# A nanobody against a papain-like peptidase C1A protein

The target was a peptidase C1A papain C-terminal domain-containing protein from Protostomia.

Target sequence: MITADVREGTYVKQPYGLICFQGQEIEMLKLLAQHGPIAVAVDATTWHNYIGGIIQFHCSSNINHAVQIVGYDLTGDVPYYIIRNSWGADFGDHGFIYIKYGENLCGLTVEVSHLNVTDYQ

Starting nanobody, numbered sequentially along the chain: QVQLQESGGGTVQPGGSLKLSCSAAPELTLRSSYNGWFRQAPGQEREFVAGIKPYGGSTYYADSVKGRFTISRDNAMNAVYLQMNSVKAEDTAVYYCAAAAVDDDGYFSGIVTYWGQGTQVTVSS

A model of the two together, with the target as the first chain:
């Protein structure tokens, strides 16, 4: 056995590339806390208009962009994910954007890739 | 209909200074949201320039303007400003005042929903 159960190796050859955590965001946070950053798909349609703070609305779920969740903060009034984007350091907060936890904002729970992906056929 | 109105654009020589102003309609209280400035050069996507956080007013800048531009807000006048110093040819653009929405529960959007009409800044000899 191998390796490969919920973690996908090379996605090129495996049918298990993506995991949906919709309605199960706590399990996604456990994965993040235990295994580090996770790749997710998002709807970044409005992100060019991001000016700062935590996105709490105005973000739909028509997936069109891939990013990494690198952390979260549940201690404040608004719990949120910490997201690393690939649009350079001038985007958002030095390349980061913050999205409210719990409502599948930007569709971020729907297509989640695990970094321990295996390359089984 | 107009929620944000820019002024102060114009032509300035390289190395010069220019101050942009943005007045918000009374029903759009700038202190309670994220606001700031974006710019768009011909043929380019609109890009972030400078922002100011609600209430405490911490400021933040794109790397391309840091140290040269200063954003400020006058809460009594319901206005936000951009002081542009040491301007370069690359600063030529239409500058847009921007403000994010606050929902009915007082949460901040993080996404600009109110835009001004834009004011042209041209850096040329």
């Amino acid at each position: 056995m191998i390796t490969a159960d919920v973690r996908e190796g090379t996605y090129v050859k495996q049918p298990y590339g993506l995991i949906c955590f919709q309605g199960q965001e706590i399990e996604m946070l456990k994965l993040l806390a235990q295994h580090g950053p996770i790749a997710v798909a998002v709807d970044a349609t409005t992100w060019h208009n991001y000016i700062g703070g935590i996105i709490q609305f105005h973000c739909s779920s028509n997936i069109n962009h891939a990013v990494q969740i690198v952390g979260y903060d549940l201690t404040g009034d608004v719990p949120y994910y910490i997201i690393r984007n690939s649009w350079g350091a001038d985007f958002g907060d030095h390349g980061f954007i913050y999205i409210k936890y719990g409502e599948n904002l930007c569709g971020l729970t729907v297509e989640v890739s695990h970094l321990n992906v295996t390359d089984y056929q | 209909q107009v929620q944000l109105q820019e002024s102060g654009g114009g032509t300035v020589q390289p190395g010069g200074s220019l101050k942009l102003s943005c007045s918000a309609a009374p029903e759009l209280t700038l202190r309670s949201s994220y606001n700031g400035w974006f710019r768009q050069a011909p043929g380019q996507e609109r890009e972030f320039v400078a922002g100011i956080k609600p209430y405490g007013g911490s400021t933040y800048y794109a790397d391309s303007v840091k140290g040269r531009f200063t954003i400020s807000r006058d809460n009594a006048m319901n206005a936000v400003y951009l002081q542009m110093n040491s301007v370069k040819a690359e600063d030529t653009a239409v500058y847009y005042c921007a403000a994010a929405a606050v929902d009915d529960d007082g949460y901040f959007s993080g996404i600009v929903t109110y835009w001004g009409q834009g004011t042209q800044v041209t850096v040329s000899s």

All structures and binding outcomes here were computed from models of the complex, and none was measured.

## The CDR3 backbone

G110I gave a mutant with far lower predicted affinity than the starting design, which remained the template. Gly110 in CDR3 had formed a backbone-to-backbone hydrogen bond with target Ile51, but the mutant could not be placed reliably. Such a close approach of two main chains probably left little room for a branched side chain.

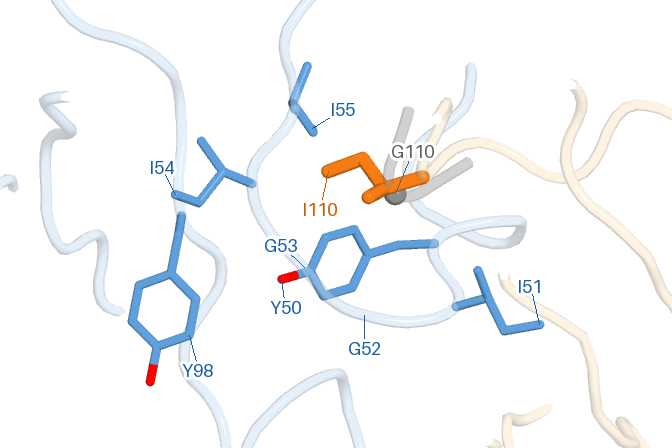
G110I near target Tyr50, Ile51 and Ile55, with the old side chain gray, the new one orange and target residues blue. Here and below, any dashes link polar atoms that lie close in one sampled model; some don't hold up in repeat predictions, and the text doesn't count them.

V112G was also far inferior by the score. Val112 in CDR3 had hydrogen-bonded to target Asn49, backbone to backbone, and packed against Asn49 and Ile51. Glycine removed the side chain and added flexibility, either of which might explain why no dependable pose emerged.

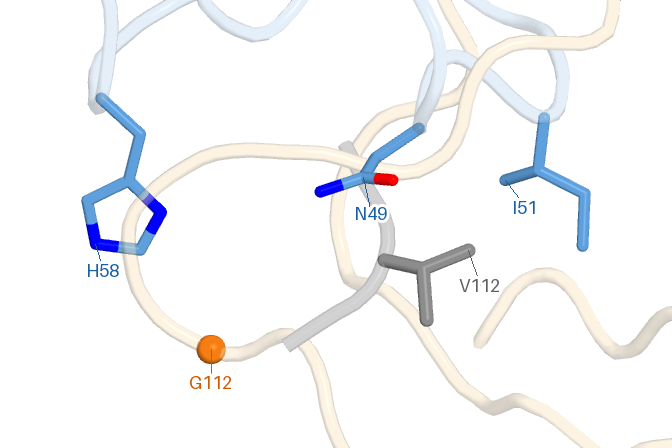
V112G, laid onto the template's pose, beside target Asn49 and Ile51.

## CDR2 and the edge of the site

With Y55R, predicted affinity rose, and this mutant became the template. Neither tyrosine nor arginine at this CDR2 position touched the target consistently, so the contacts did not explain the gain.

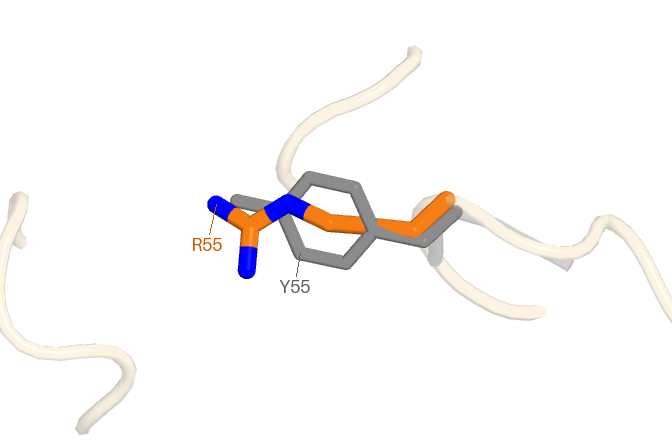
Y55R, with no target residue close enough to be drawn.

Y107E lowered predicted affinity sharply and was discarded. Tyr107 in CDR3 had rested against target Gln56 and Val78, whereas the mutant had no convincing binding mode. Glutamate, shorter and negatively charged, may have been a poor replacement for that packing surface.

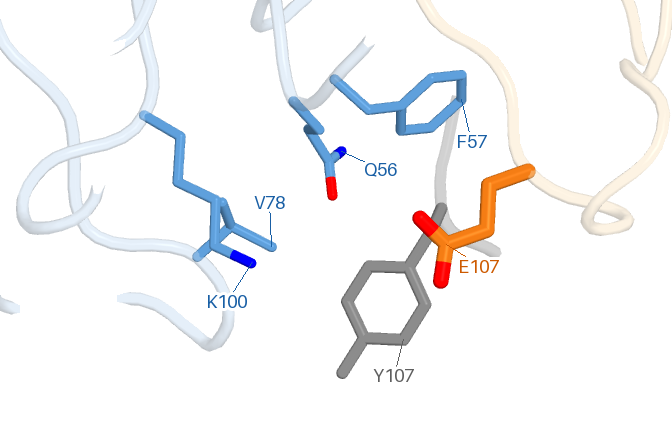
Y107E near target Gln56, Val78 and Lys100.

## Around the target's Asn49 to Gly53 loop

The Y34N mutant was far inferior to the template by the score. Tyr34 in CDR1 had lain against target Gly52 and Gly53. Glycines expose a flat stretch of backbone that an aromatic ring can cover well. Asparagine probably could not do the same, and the modelled complex became uncertain.

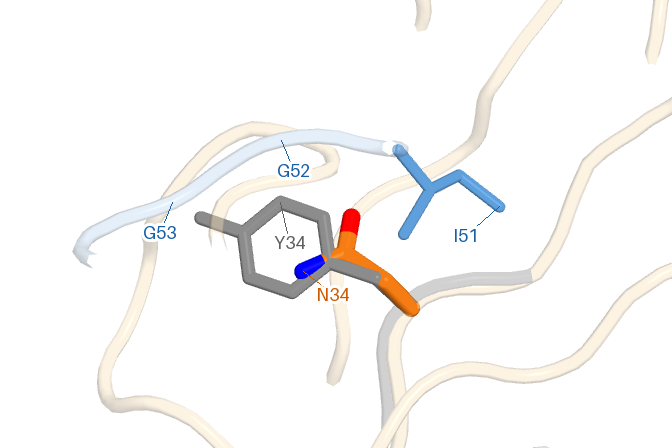
Y34N, laid onto the template's pose, near target Ile51, Gly52 and Gly53.

Predicted affinity also fell steeply with A98L. Ala98, at the base of CDR3, had only grazed target Ile51. Leucine yielded no reliable pose, perhaps because its bulk disturbed neighboring binder residues.

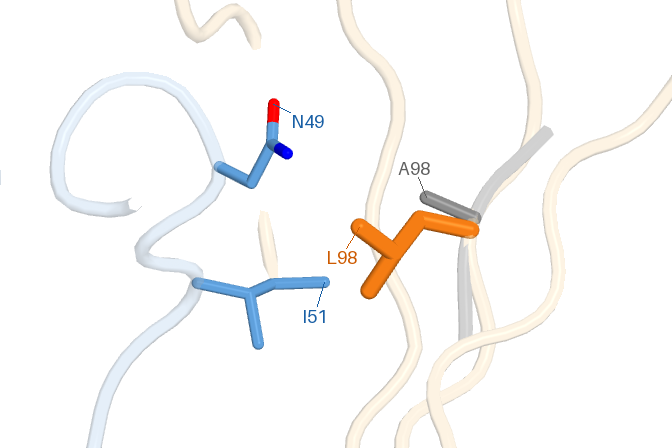
A98L, laid onto the template's pose, near target Asn49 and Ile51.

V112T left predicted affinity far below the template's, with no trustworthy placement. Threonine has nearly valine's shape but exchanges a methyl group for a hydroxyl. Together with the glycine result, this suggested that the contact with target Asn49 and Ile51 needed a fully nonpolar side chain as well as the backbone hydrogen bond.

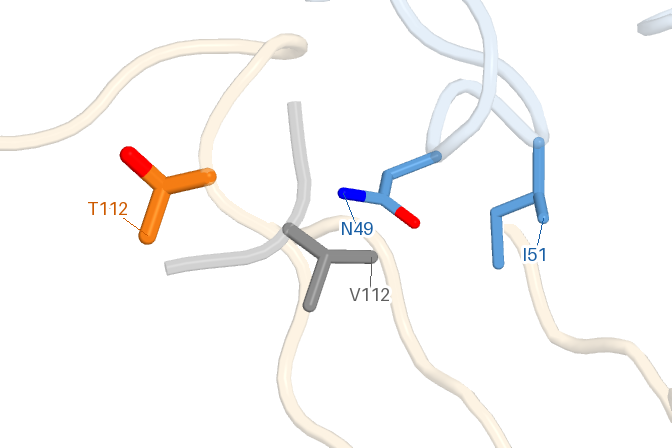
V112T beside target Asn49 and Ile51.

G110M proved far inferior by the score. Methionine is unbranched and flexible, yet the model found no credible complex to replace the one in which Gly110 bonded to target Ile51. Branching alone was therefore unlikely to explain the isoleucine result.

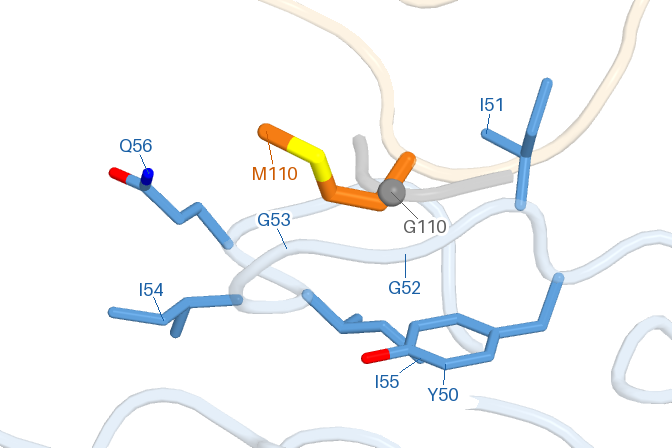
G110M near target Tyr50, Ile51, Ile55 and Gln56.

G110Y likewise brought much lower predicted affinity and an unresolved pose. Branched, flexible and aromatic side chains had now fared alike. Position 110 probably needed either glycine's small size or its unusual backbone freedom to pair with target Ile51.

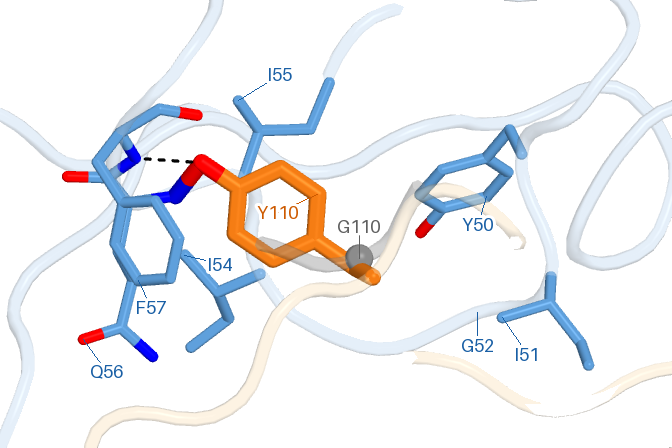
G110Y near target Ile51, Ile55 and Phe57.

## CDR1 and CDR3 from target Gly52 to His58

For S109L, predicted affinity was much lower. Ser109 in CDR3 had packed against target Phe57 and His58, and the mutant could not be positioned with confidence. Leucine often suits an aromatic neighbor, but here it may have been too large.

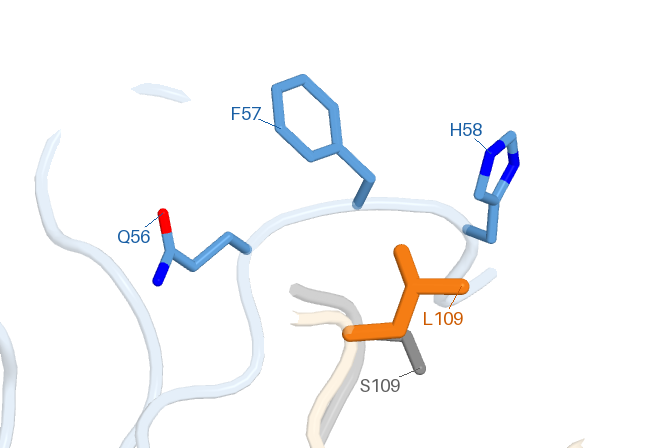
S109L beside target Gln56, Phe57 and His58.

Y34K came out far inferior by the score and gave no dependable complex. Lysine has the length that asparagine lacks, but neither offers an aromatic face. Both results pointed to the value of Tyr34's ring over target Gly52 and Gly53.

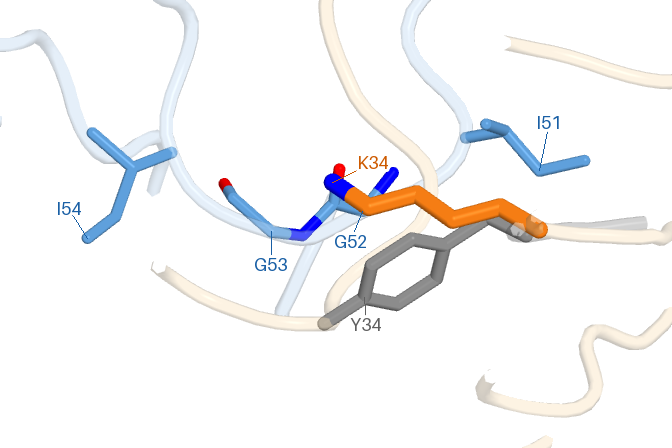
Y34K, laid onto the template's pose, near target Gly52, Gly53 and Ile54.

F108N raised predicted affinity and was carried forward with Y55R in the new template. Phe108 in CDR3 had packed against target Gly53 and Ile54, whereas Asn108 made a backbone hydrogen bond to target Gln56. Phe108 had made such a bond in the starting design too, so it was not unique to asparagine. The smaller polar residue may simply have helped the loop settle against Gln56.

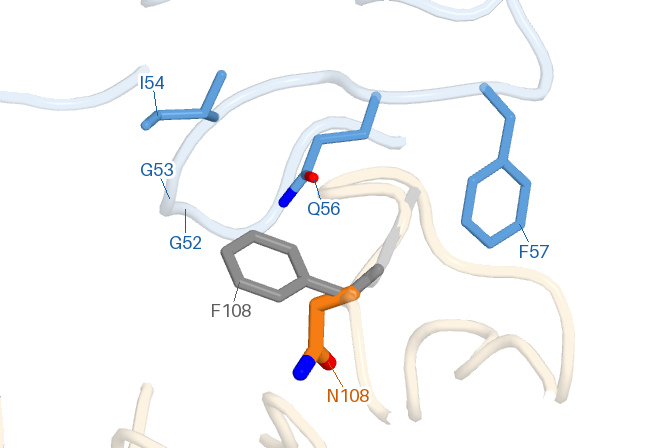
F108N near target Gly53, Ile54 and Gln56.

S109L, repeated on this template, again gave far lower predicted affinity. Here Ser109 had touched target Phe57 and shared a backbone-to-backbone hydrogen bond with target Gln56. Leucine kept the Phe57 contact but lost the bond, and binder Ala101 lost its own contact with Phe57. This fitted the idea that extra bulk displaced the loop.

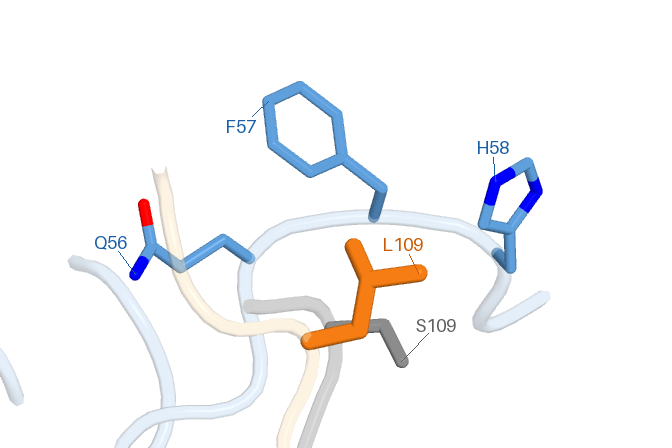
S109L near target Gln56, Phe57 and His58.

The D103E mutant was inferior by the score, so the template stood. Aspartate and glutamate at this CDR3 position both packed against target Phe57, but the mutant lacked the backbone bond between binder Ser109 and target Gln56. With the charge unchanged, one extra methylene may have shifted the loop.

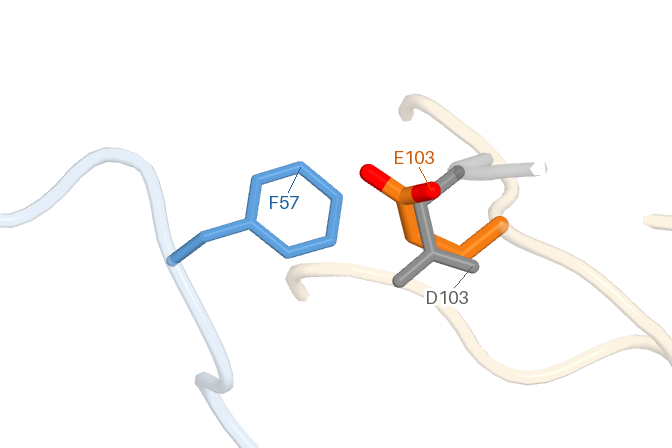
D103E beside target Phe57.

## The binder surface facing target Ile51 and its neighbors

A100V lowered predicted affinity. Like alanine, valine at this CDR3 position made only marginal contact with target Ile51. Binder Phe48 gained a contact with Ile51, but binder Ala101 left target Phe57, and binder Ser109 lost its backbone bond to target Gln56. The larger residue seemed to rearrange the interface at a net cost.

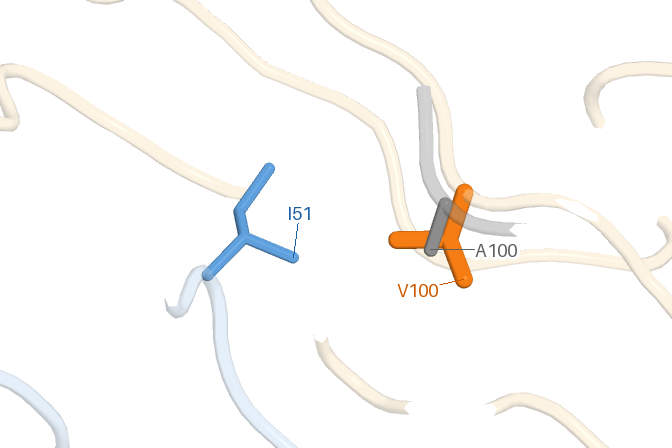
A100V near target Ile51.

I111D was far inferior by the score. Ile111 in CDR3 had nestled among target Thr46, Asn49, Tyr50 and Ile55, and the mutant had no reliable pose. Burying a carboxylate there would strip away its water while giving up hydrophobic packing, a likely reason for the loss.

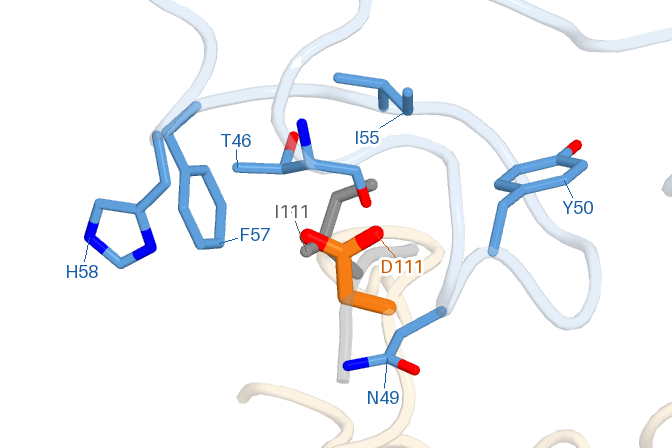
I111D among target Thr46, Asn49, Tyr50 and Ile55.

Predicted affinity was lower for Y60W as well. Tyr60 in CDR2 had both packed against target Ile51 and hydrogen-bonded to its backbone. Tryptophan preserved only the packing, suggesting that the tyrosine hydroxyl mattered more than a larger ring.

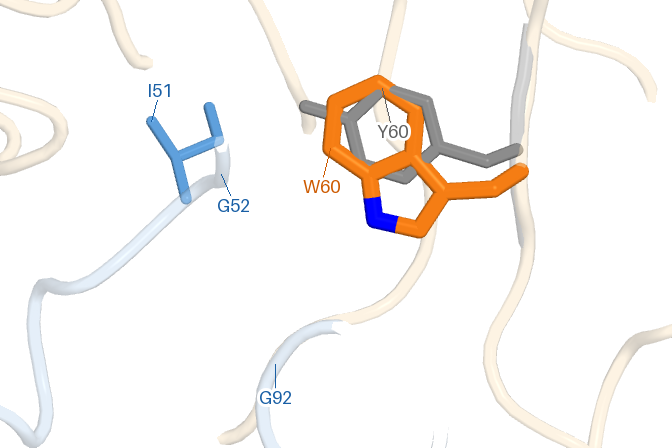
Y60W near target Ile51 and Gly52.

## The rim near target Gln56

Y107R was superior by the score and became the template. Arg107 kept tyrosine's packing against target Gln56, gave up the contact with target Val78, and lay near the like charge of target Lys100. Attraction to that lysine would have favored glutamate, the opposite of what was found. Arginine's long chain and flat guanidinium group may have stood in for the ring, but the contacts did not explain why it surpassed tyrosine.

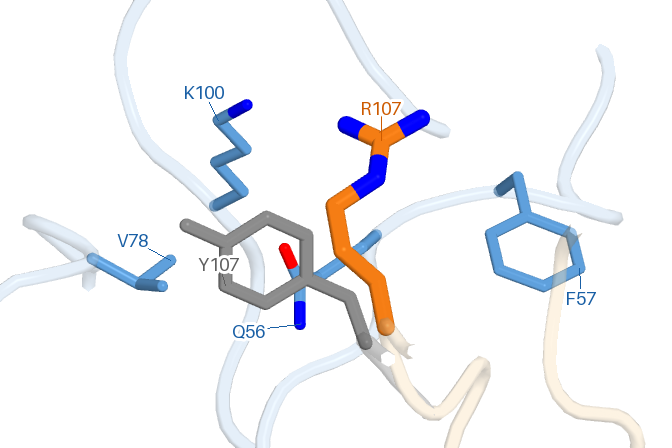
Y107R near target Gln56, Val78 and Lys100.

## What this target wants from a binder

The best design carried Y55R+F108N+Y107R. Its predicted affinity was far higher than that of the starting nanobody, although its interface was modelled with only moderate confidence.

Best design: QVQLQESGGGTVQPGGSLKLSCSAAPELTLRSSYNGWFRQAPGQEREFVAGIKPRGGSTYYADSVKGRFTISRDNAMNAVYLQMNSVKAEDTAVYYCAAAAVDDDGRNSGIVTYWGQGTQVTVSS

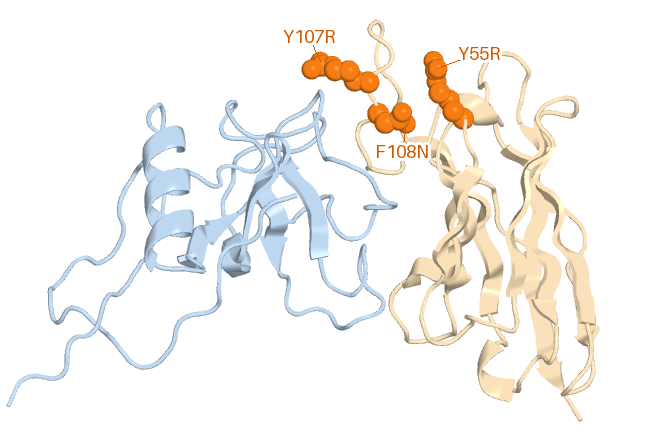
The whole final complex, with the target pale blue, the binder pale orange and side chains that differ from the start as orange spheres.

The predictions favored a CDR3 lying closely along the target's Asn49 to Phe57 stretch. At its core were binder Gly110 and nonpolar Val112, bonded through their backbones to target Ile51 and Asn49, with hydrophobic Ile111 packed between them against target Tyr50 and Ile55. Two binder tyrosines supported this core: Tyr34 covered target Gly52 and Gly53, and Tyr60 supplied a hydrogen bond to target Ile51. Framework contacts with target Asn49, Ile51 and Asp90 were present in both the starting and best designs but were not tested.

The outskirts allowed more change. The models preferred arginine at binder position 107 and asparagine at 108, both beside target Gln56, and arginine at 55 for reasons the contacts left open.

The predictions argued against adding bulk at binder positions 98, 100, 103, 109 and 110, putting polar groups at 111 or 112, removing the side chain at 112, replacing either supporting tyrosine, or placing glutamate at 107.